The target was a DUF2007 domain-containing protein from Flavobacteriaceae, with the sequence: MLQNHVRIFTGSAILVNRLKFLLDEINITSIINNGIEAGRLAGFGTLAESVDLYILKKDVALASSTIEKFQKEITN

The starting binder was a 125-residue nanobody (VHH), with the sequence: QVQLQESGGGLVQAGGSLRLSCTTSGFTSKMRLLSWFRQAPGEEREFVGAIRLSSGSTYYADSVKGRFTISRDNAKNTFYLQMNSLKTEDTAVYYCAAGFGIGVPPSSGENYAYWGQGTQVTVSS

Predicted structure:
């Protein structure tokens, strides 16, 4: 199951949830993972920008325009 | 649907040069992180380098830094790995990969949704 997923974004919880919201609007399930064990916590503490978002690889084509628009939005 | 196709692999003498190509189909124009990985027999897949298309920034593994260069040709939907000063330790199957990401570390395979089938590079002494 994890082998069928790809990480599409890492960032703040606010930004991750915003992208998840956009994906939900197009019926694409995404998984938030903000807990990597001691390795990430030890290196970064409780960093707000360590939140990962994953989708199924099969959904990447359908999600691509939404992800691209989001990336442009957050870099302006 | 995205297809990645590597080409340009082959046999080369140590100290020589080789250029690998990765051709992406039209959908990959939306993917902003393109990379090369390699895998020798019995080893784990190893990051070689990446380019972020949004910034043009390139990233390299320490083992290849200064010897390998990634570039792209947007007009041809192609990106390249120029390999100079090749060593026998560079012998591996080389894979290109494509994914999304602002904020993601380029070296992790988890960032890439699509992978090519690989091209063999063999460096003889």

The site on the target combined strand residues (V6 to T10, and Y54) with helical ones, including V60, A61, S64, I67, E68 and Q71. Residues are numbered sequentially along each chain, not by an antibody scheme. All structures and binding effects described here were computed, and none was measured. Each step modified the working design, meaning the best binder found up to that point.

## Step 1: F100I

F100, in the binder's CDR3 loop, was replaced by isoleucine. The starting design could not be placed reliably on the target, so its contacts were unknown. In the F100I variant, predicted recognition of the target was poorer than in the working design. Its placement was also uncertain, leaving no structural explanation, and F100 was kept.

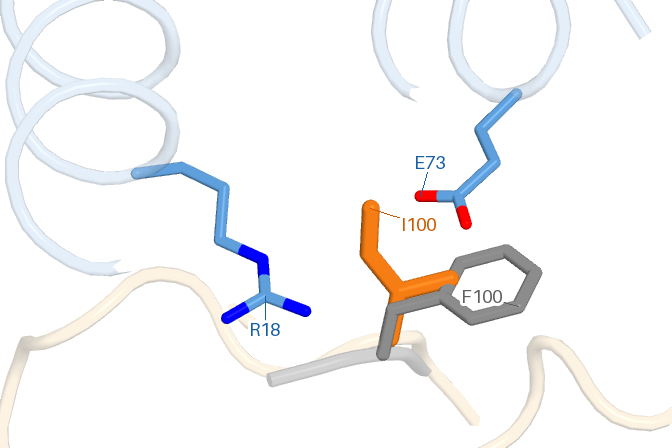
F100I, with the earlier binder overlaid on the new pose, showing the old side chain in gray, the new one in orange and target residues R18 and E73 in blue. In every panel, a dashed line is a polar contact in that particular model; the text follows the consensus of the predictions, so the two can differ.

## Step 2: F100Y and Y112M

Two CDR3 aromatics with unknown partners changed together: F100 gained a hydroxyl, and Y112 became a flexible methionine. Edited in this way, the binder was expected to bind less strongly. No dependable pose emerged, and the loss could not be assigned to either substitution. Both were dropped.

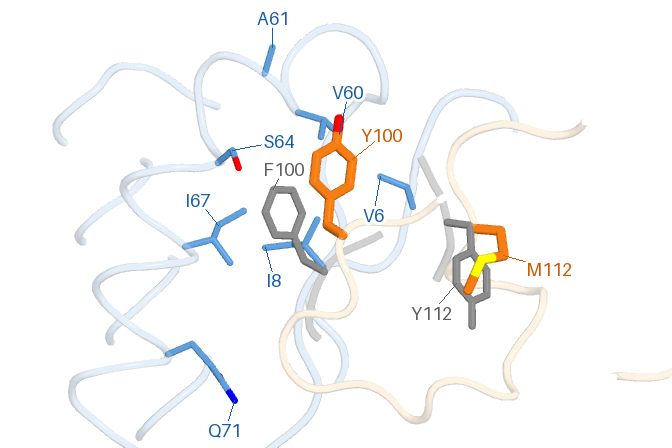
F100Y and Y112M, with target residues including V6, I8, V60 and I67.

## Step 3: R32Y

In CDR1, the positively charged R32, also without defined contacts, became tyrosine. Modelled binding moved neither clearly up nor clearly down. The pose remained unresolved, and the working design retained its arginine.

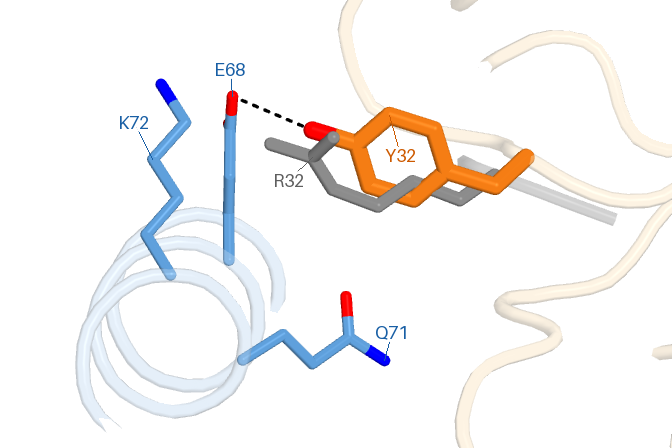
R32Y, with target residues E68, Q71 and K72.

## Step 4: F100S

The ring of binder F100 was exchanged for a small, polar serine. The prediction for this substitution was looser binding, and it was discarded. There was no reliable structure to consult, but the results with isoleucine and serine suggested that phenylalanine supplied a useful size or shape.

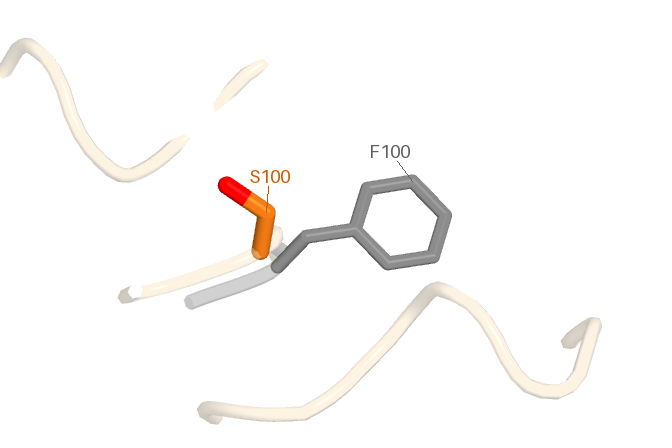
F100S, with the earlier binder overlaid on the new pose and no target residue near enough to draw.

## Step 5: G101H and P105Y

Histidine and tyrosine replaced G101 and P105 of CDR3, whose contacts were undetermined. With the working design as the baseline, the pair lowered predicted affinity and was rejected. The variant had no trustworthy pose. Glycine permits unusual backbone angles and proline restricts the backbone, so either change might have altered the loop's shape.

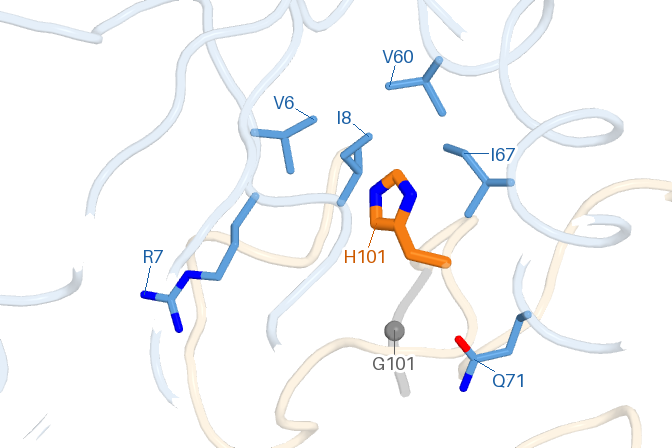
G101H, with target residues including V6, R7, I8 and I67.

## Step 6: A113Y

A113, a small CDR3 residue with no established partner, was enlarged to tyrosine. Computed recognition of the target was poorer in this variant, so alanine stayed. The ring may have been too bulky, although the complex was too uncertain to show a clash.

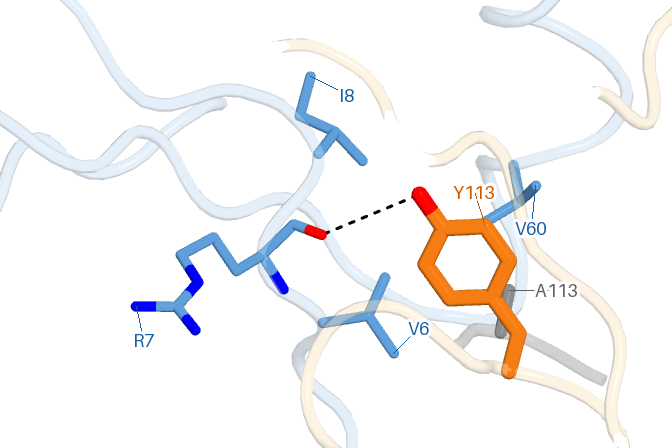
A113Y, with target residues V6, R7, I8 and V60.

## Step 7: Y112L

Binder Y112, its contacts still unknown, was changed on its own to leucine. With this substitution, the nanobody was predicted to bind less strongly, and tyrosine was retained. No clear pose accounted for the result, though the aromatic ring may have helped to support CDR3.

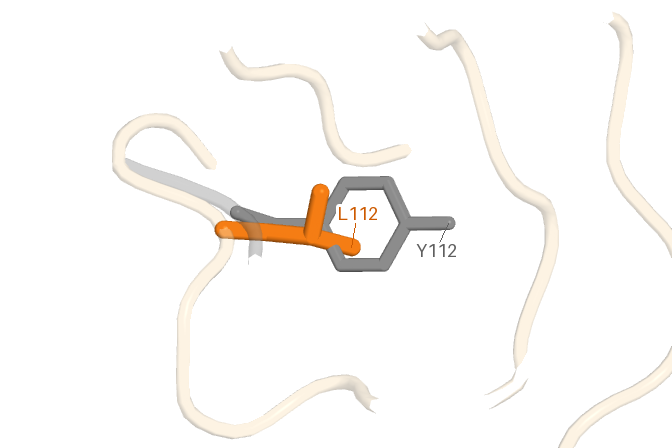
Y112L, with the earlier binder overlaid on the new pose and no target residue within drawing range.

## Step 8: S108D

S108 of CDR3, with no assignable contacts, became a negatively charged aspartate. According to the model, binding moved upward. The nanobody now took a well-defined position, in which D108 formed a salt bridge with target R7. Pairing these opposite charges probably helped to anchor the loop. The variant became the working design.

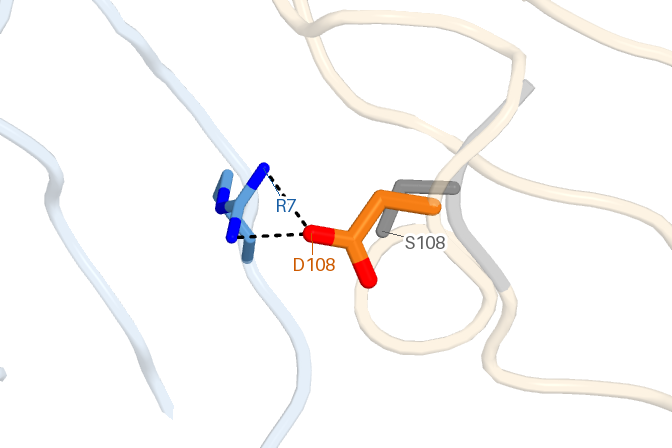
S108D, with target residue R7.

## Step 9: V104Y

V104 of CDR3, which rested against target R7 and F9, was replaced by tyrosine. The computed result was looser binding. The pose became uncertain again, suggesting that a compact valine fitted against the strand where a long aromatic side chain did not. V104 was kept.

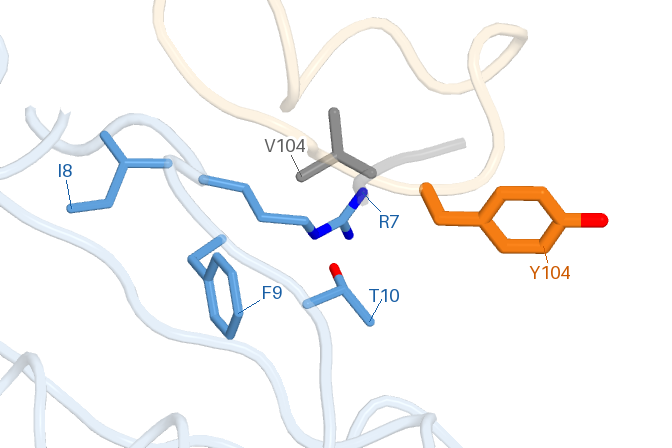
V104Y, with target residues R7, I8, F9 and T10.

## Step 10: G101L

Binder G101, which only grazed target R7 and I8, became leucine. Relative to the working design, this sharply lowered predicted affinity, and it was not adopted. The binder could no longer be placed with confidence. Despite its slight contact, glycine may have provided the flexibility or clearance that the loop needed to approach the strand.

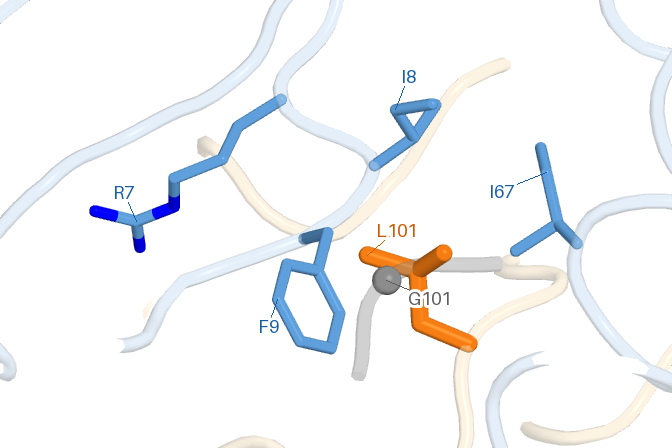
G101L, with target residues R7, I8, F9 and I67.

## Step 11: N111S and Y114M

In CDR3, N111, which hydrogen-bonded to target R7, became serine, while Y114, which brushed target V60 and A61, became methionine. In the double variant, predicted recognition improved over the working design.

S111 preserved the hydrogen bond, and M114 made no persistent contact. Elsewhere, binder F27, K30 and F100 settled against target V60, E68 and I8, respectively, while binder R32 lost its packing against target Q71. The smaller side chains may have let the nanobody reseat itself, but neither substitution could be credited alone. Both were carried forward.

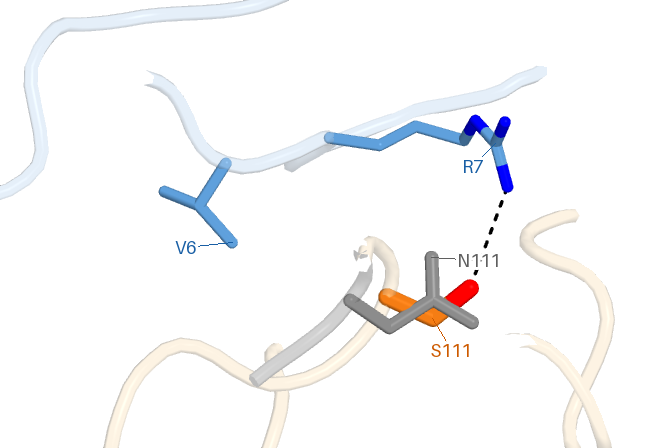
N111S, with target residues V6 and R7.

## Step 12: S111D

The binder's new S111, hydrogen-bonded to target R7, was changed to aspartate. So edited, the nanobody was expected to bind far less strongly. It lost its defined pose, and serine stayed. Aspartate often pairs well with arginine, but the binder already carried D108 and E110 nearby, and another carboxylate may have concentrated too much negative charge.

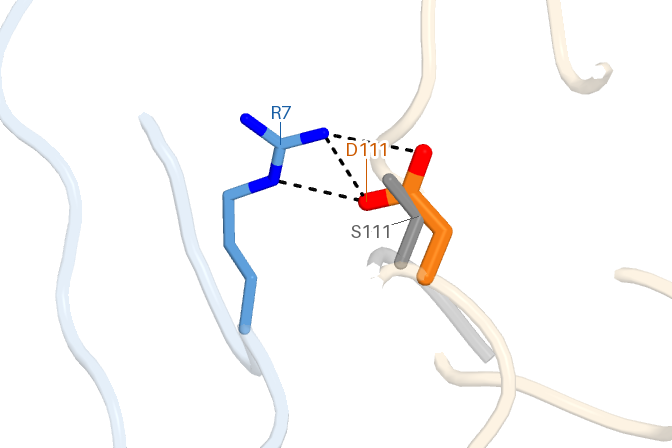
S111D, with target residue R7.

## Step 13: P106K

P106 of CDR3, which had no lasting contact with the target, became lysine. Modelled binding moved steeply downward, and the substitution was discarded. No reliable pose remained to explain why. Proline may have held the loop in shape, or lysine's positive charge may have been unfavorable near target R7.

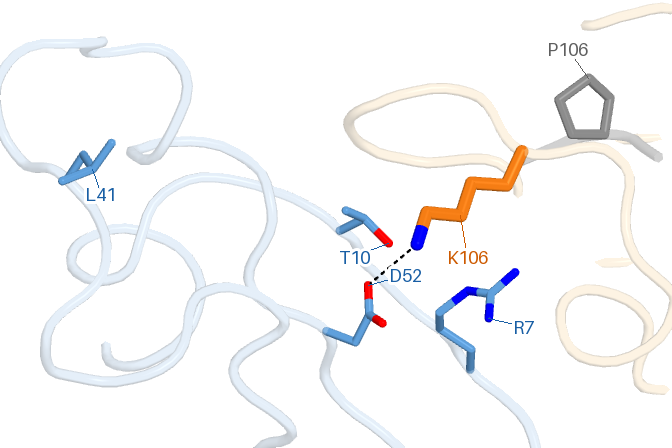
P106K, with target residues R7, T10, L41 and D52.

## Step 14: G103N

G103 of CDR3, in glancing contact with target T10, was replaced by asparagine. Here the prediction was much tighter binding, and the variant became the working design.

N103 hydrogen-bonded to the backbone of target T10, and the neighboring binder residue I102 gained a main-chain hydrogen bond with target I8. In CDR1, K30 exchanged its packing against target E68 for a salt bridge, and R32 hydrogen-bonded to target Q71. Binder F27 and F100 lost their packing against target V60 and I8, respectively. Asparagine plausibly aligned the loop with the target strand, allowing polar bonds that outweighed the lost packing.

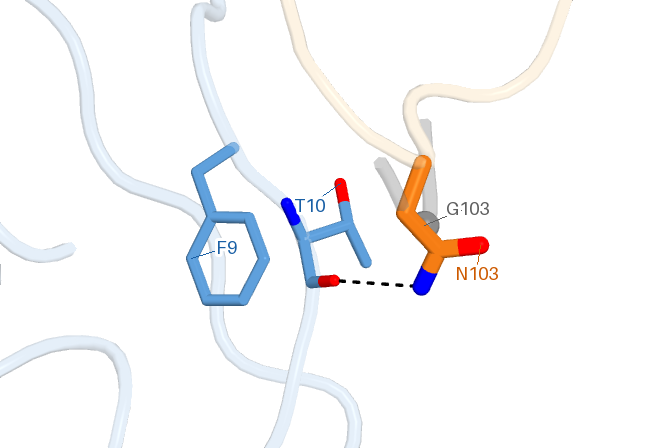
G103N, with target residues F9 and T10.

## Step 15: Y112F

Binder Y112, which lightly contacted target V6 and K57, lost its hydroxyl to become phenylalanine. This kept predicted affinity near baseline. F112 made the same marginal contacts. Taken with the earlier leucine result, this suggested that the ring mattered more than the hydroxyl. The working design was unchanged.

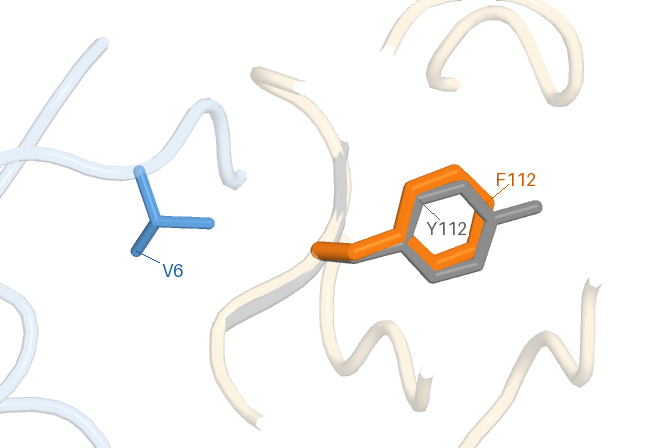
Y112F, with target residue V6.

## Step 16: K30R

K30 of CDR1, salt-bridged to target E68, became arginine. In this variant, computed recognition was about equal to that of the working design. R30 preserved the bridge, packed against target S64 and hydrogen-bonded to its side chain and backbone. The added contacts brought no evident benefit, perhaps because either positive residue already supplied what mattered. Lysine was retained.

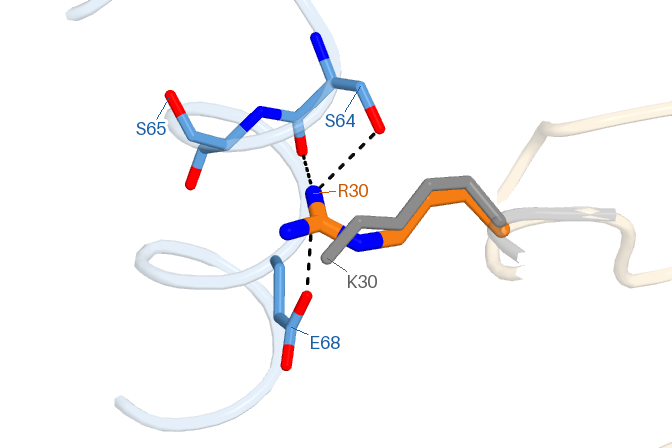
K30R, with target residues S64, S65 and E68.

## Step 17: D108W

Binder D108, a salt-bridge partner of target R7, was replaced by tryptophan. The edited nanobody was predicted to bind far less strongly, and aspartate was kept. As with the original serine, the pose was unreliable. That both a small and a large neutral residue fared worse pointed to charge as aspartate's likely contribution.

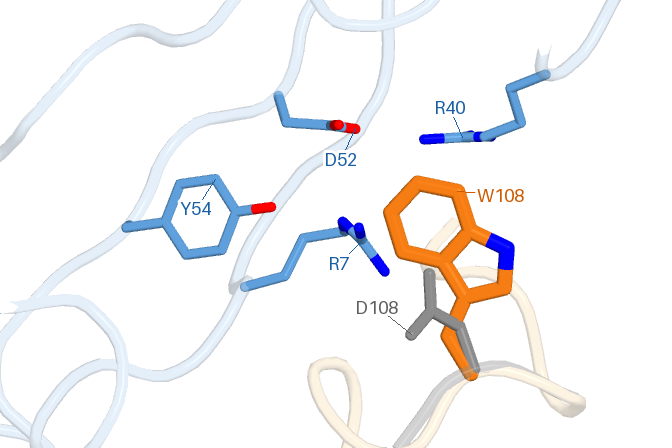
D108W, overlaid on the earlier design's pose, with target residues R7, R40, D52 and Y54.

## Step 18: S111G

Binder S111, with its hydrogen bond to target R7, was reduced to glycine. In the model, binding fell far below that of the working design, so serine remained.

G111 only skimmed target V6 and R7. Binder I102 lost its main-chain bond to target T10, and binder P105 its packing against target R7. New packing of binder K30 and N103 against target S64 and F9, respectively, apparently did not compensate. Together with the asparagine and aspartate variants, this suggested that position 111 needed an uncharged side chain able to hydrogen-bond.

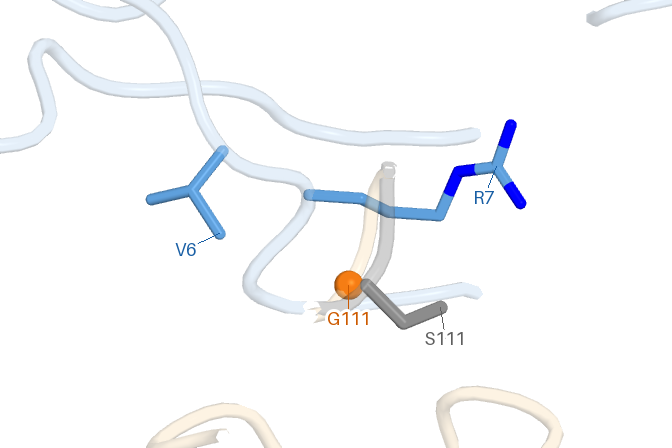
S111G, with target residues V6 and R7.

## The resulting design

The best design overall carried G103N, S108D, N111S and Y114M, and was predicted to bind far better than the starting nanobody, with a confidently modelled interface. Its sequence was: QVQLQESGGGLVQAGGSLRLSCTTSGFTSKMRLLSWFRQAPGEEREFVGAIRLSSGSTYYADSVKGRFTISRDNAKNTFYLQMNSLKTEDTAVYYCAAGFGINVPPSDGESYAMWGQGTQVTVSS

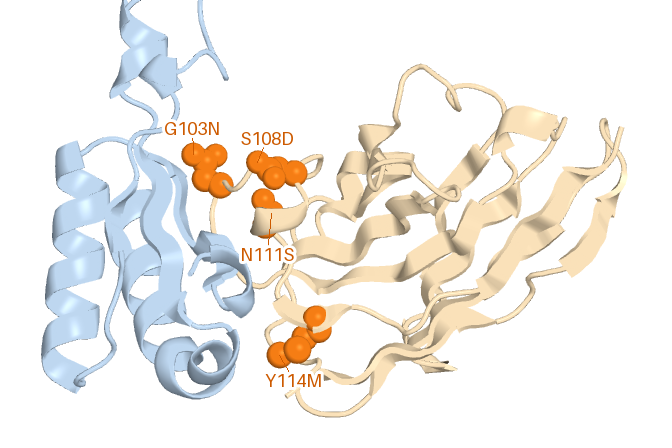
The whole final complex, with the target in pale blue, the binder in pale orange and the side chains that differ from the start as orange spheres.

The predictions favored a CDR3 that surrounded target R7. This meant an acidic residue at binder position 108, a small neutral hydrogen-bonding residue at 111, and compact nonpolar residues at 104 and 105. Binder E110, which was never varied, also engaged that arginine through a salt bridge and a main-chain bond, and contacted target Y54.

They also favored backbone pairing with the target strand. Binder I102 bonded to the main chain of target I8 and T10 while packing against target F9, I67 and Q71, and asparagine at binder position 103 gave a large predicted gain. Binder F100 and A113 lay against target V60 and V6, respectively. CDR1 covered the helical surface, with F27 against target A61 and S64, a positive residue at 30 facing target E68, and R32 bonded to target Q71.

The predictions argued against added bulk at binder positions 101, 104 and 113, loss of the aromatic ring at 100 or 112, and lysine in place of P106. Around target R7, they disfavored removing the binder's charge at 108, and either adding a negative charge or removing the side chain at 111.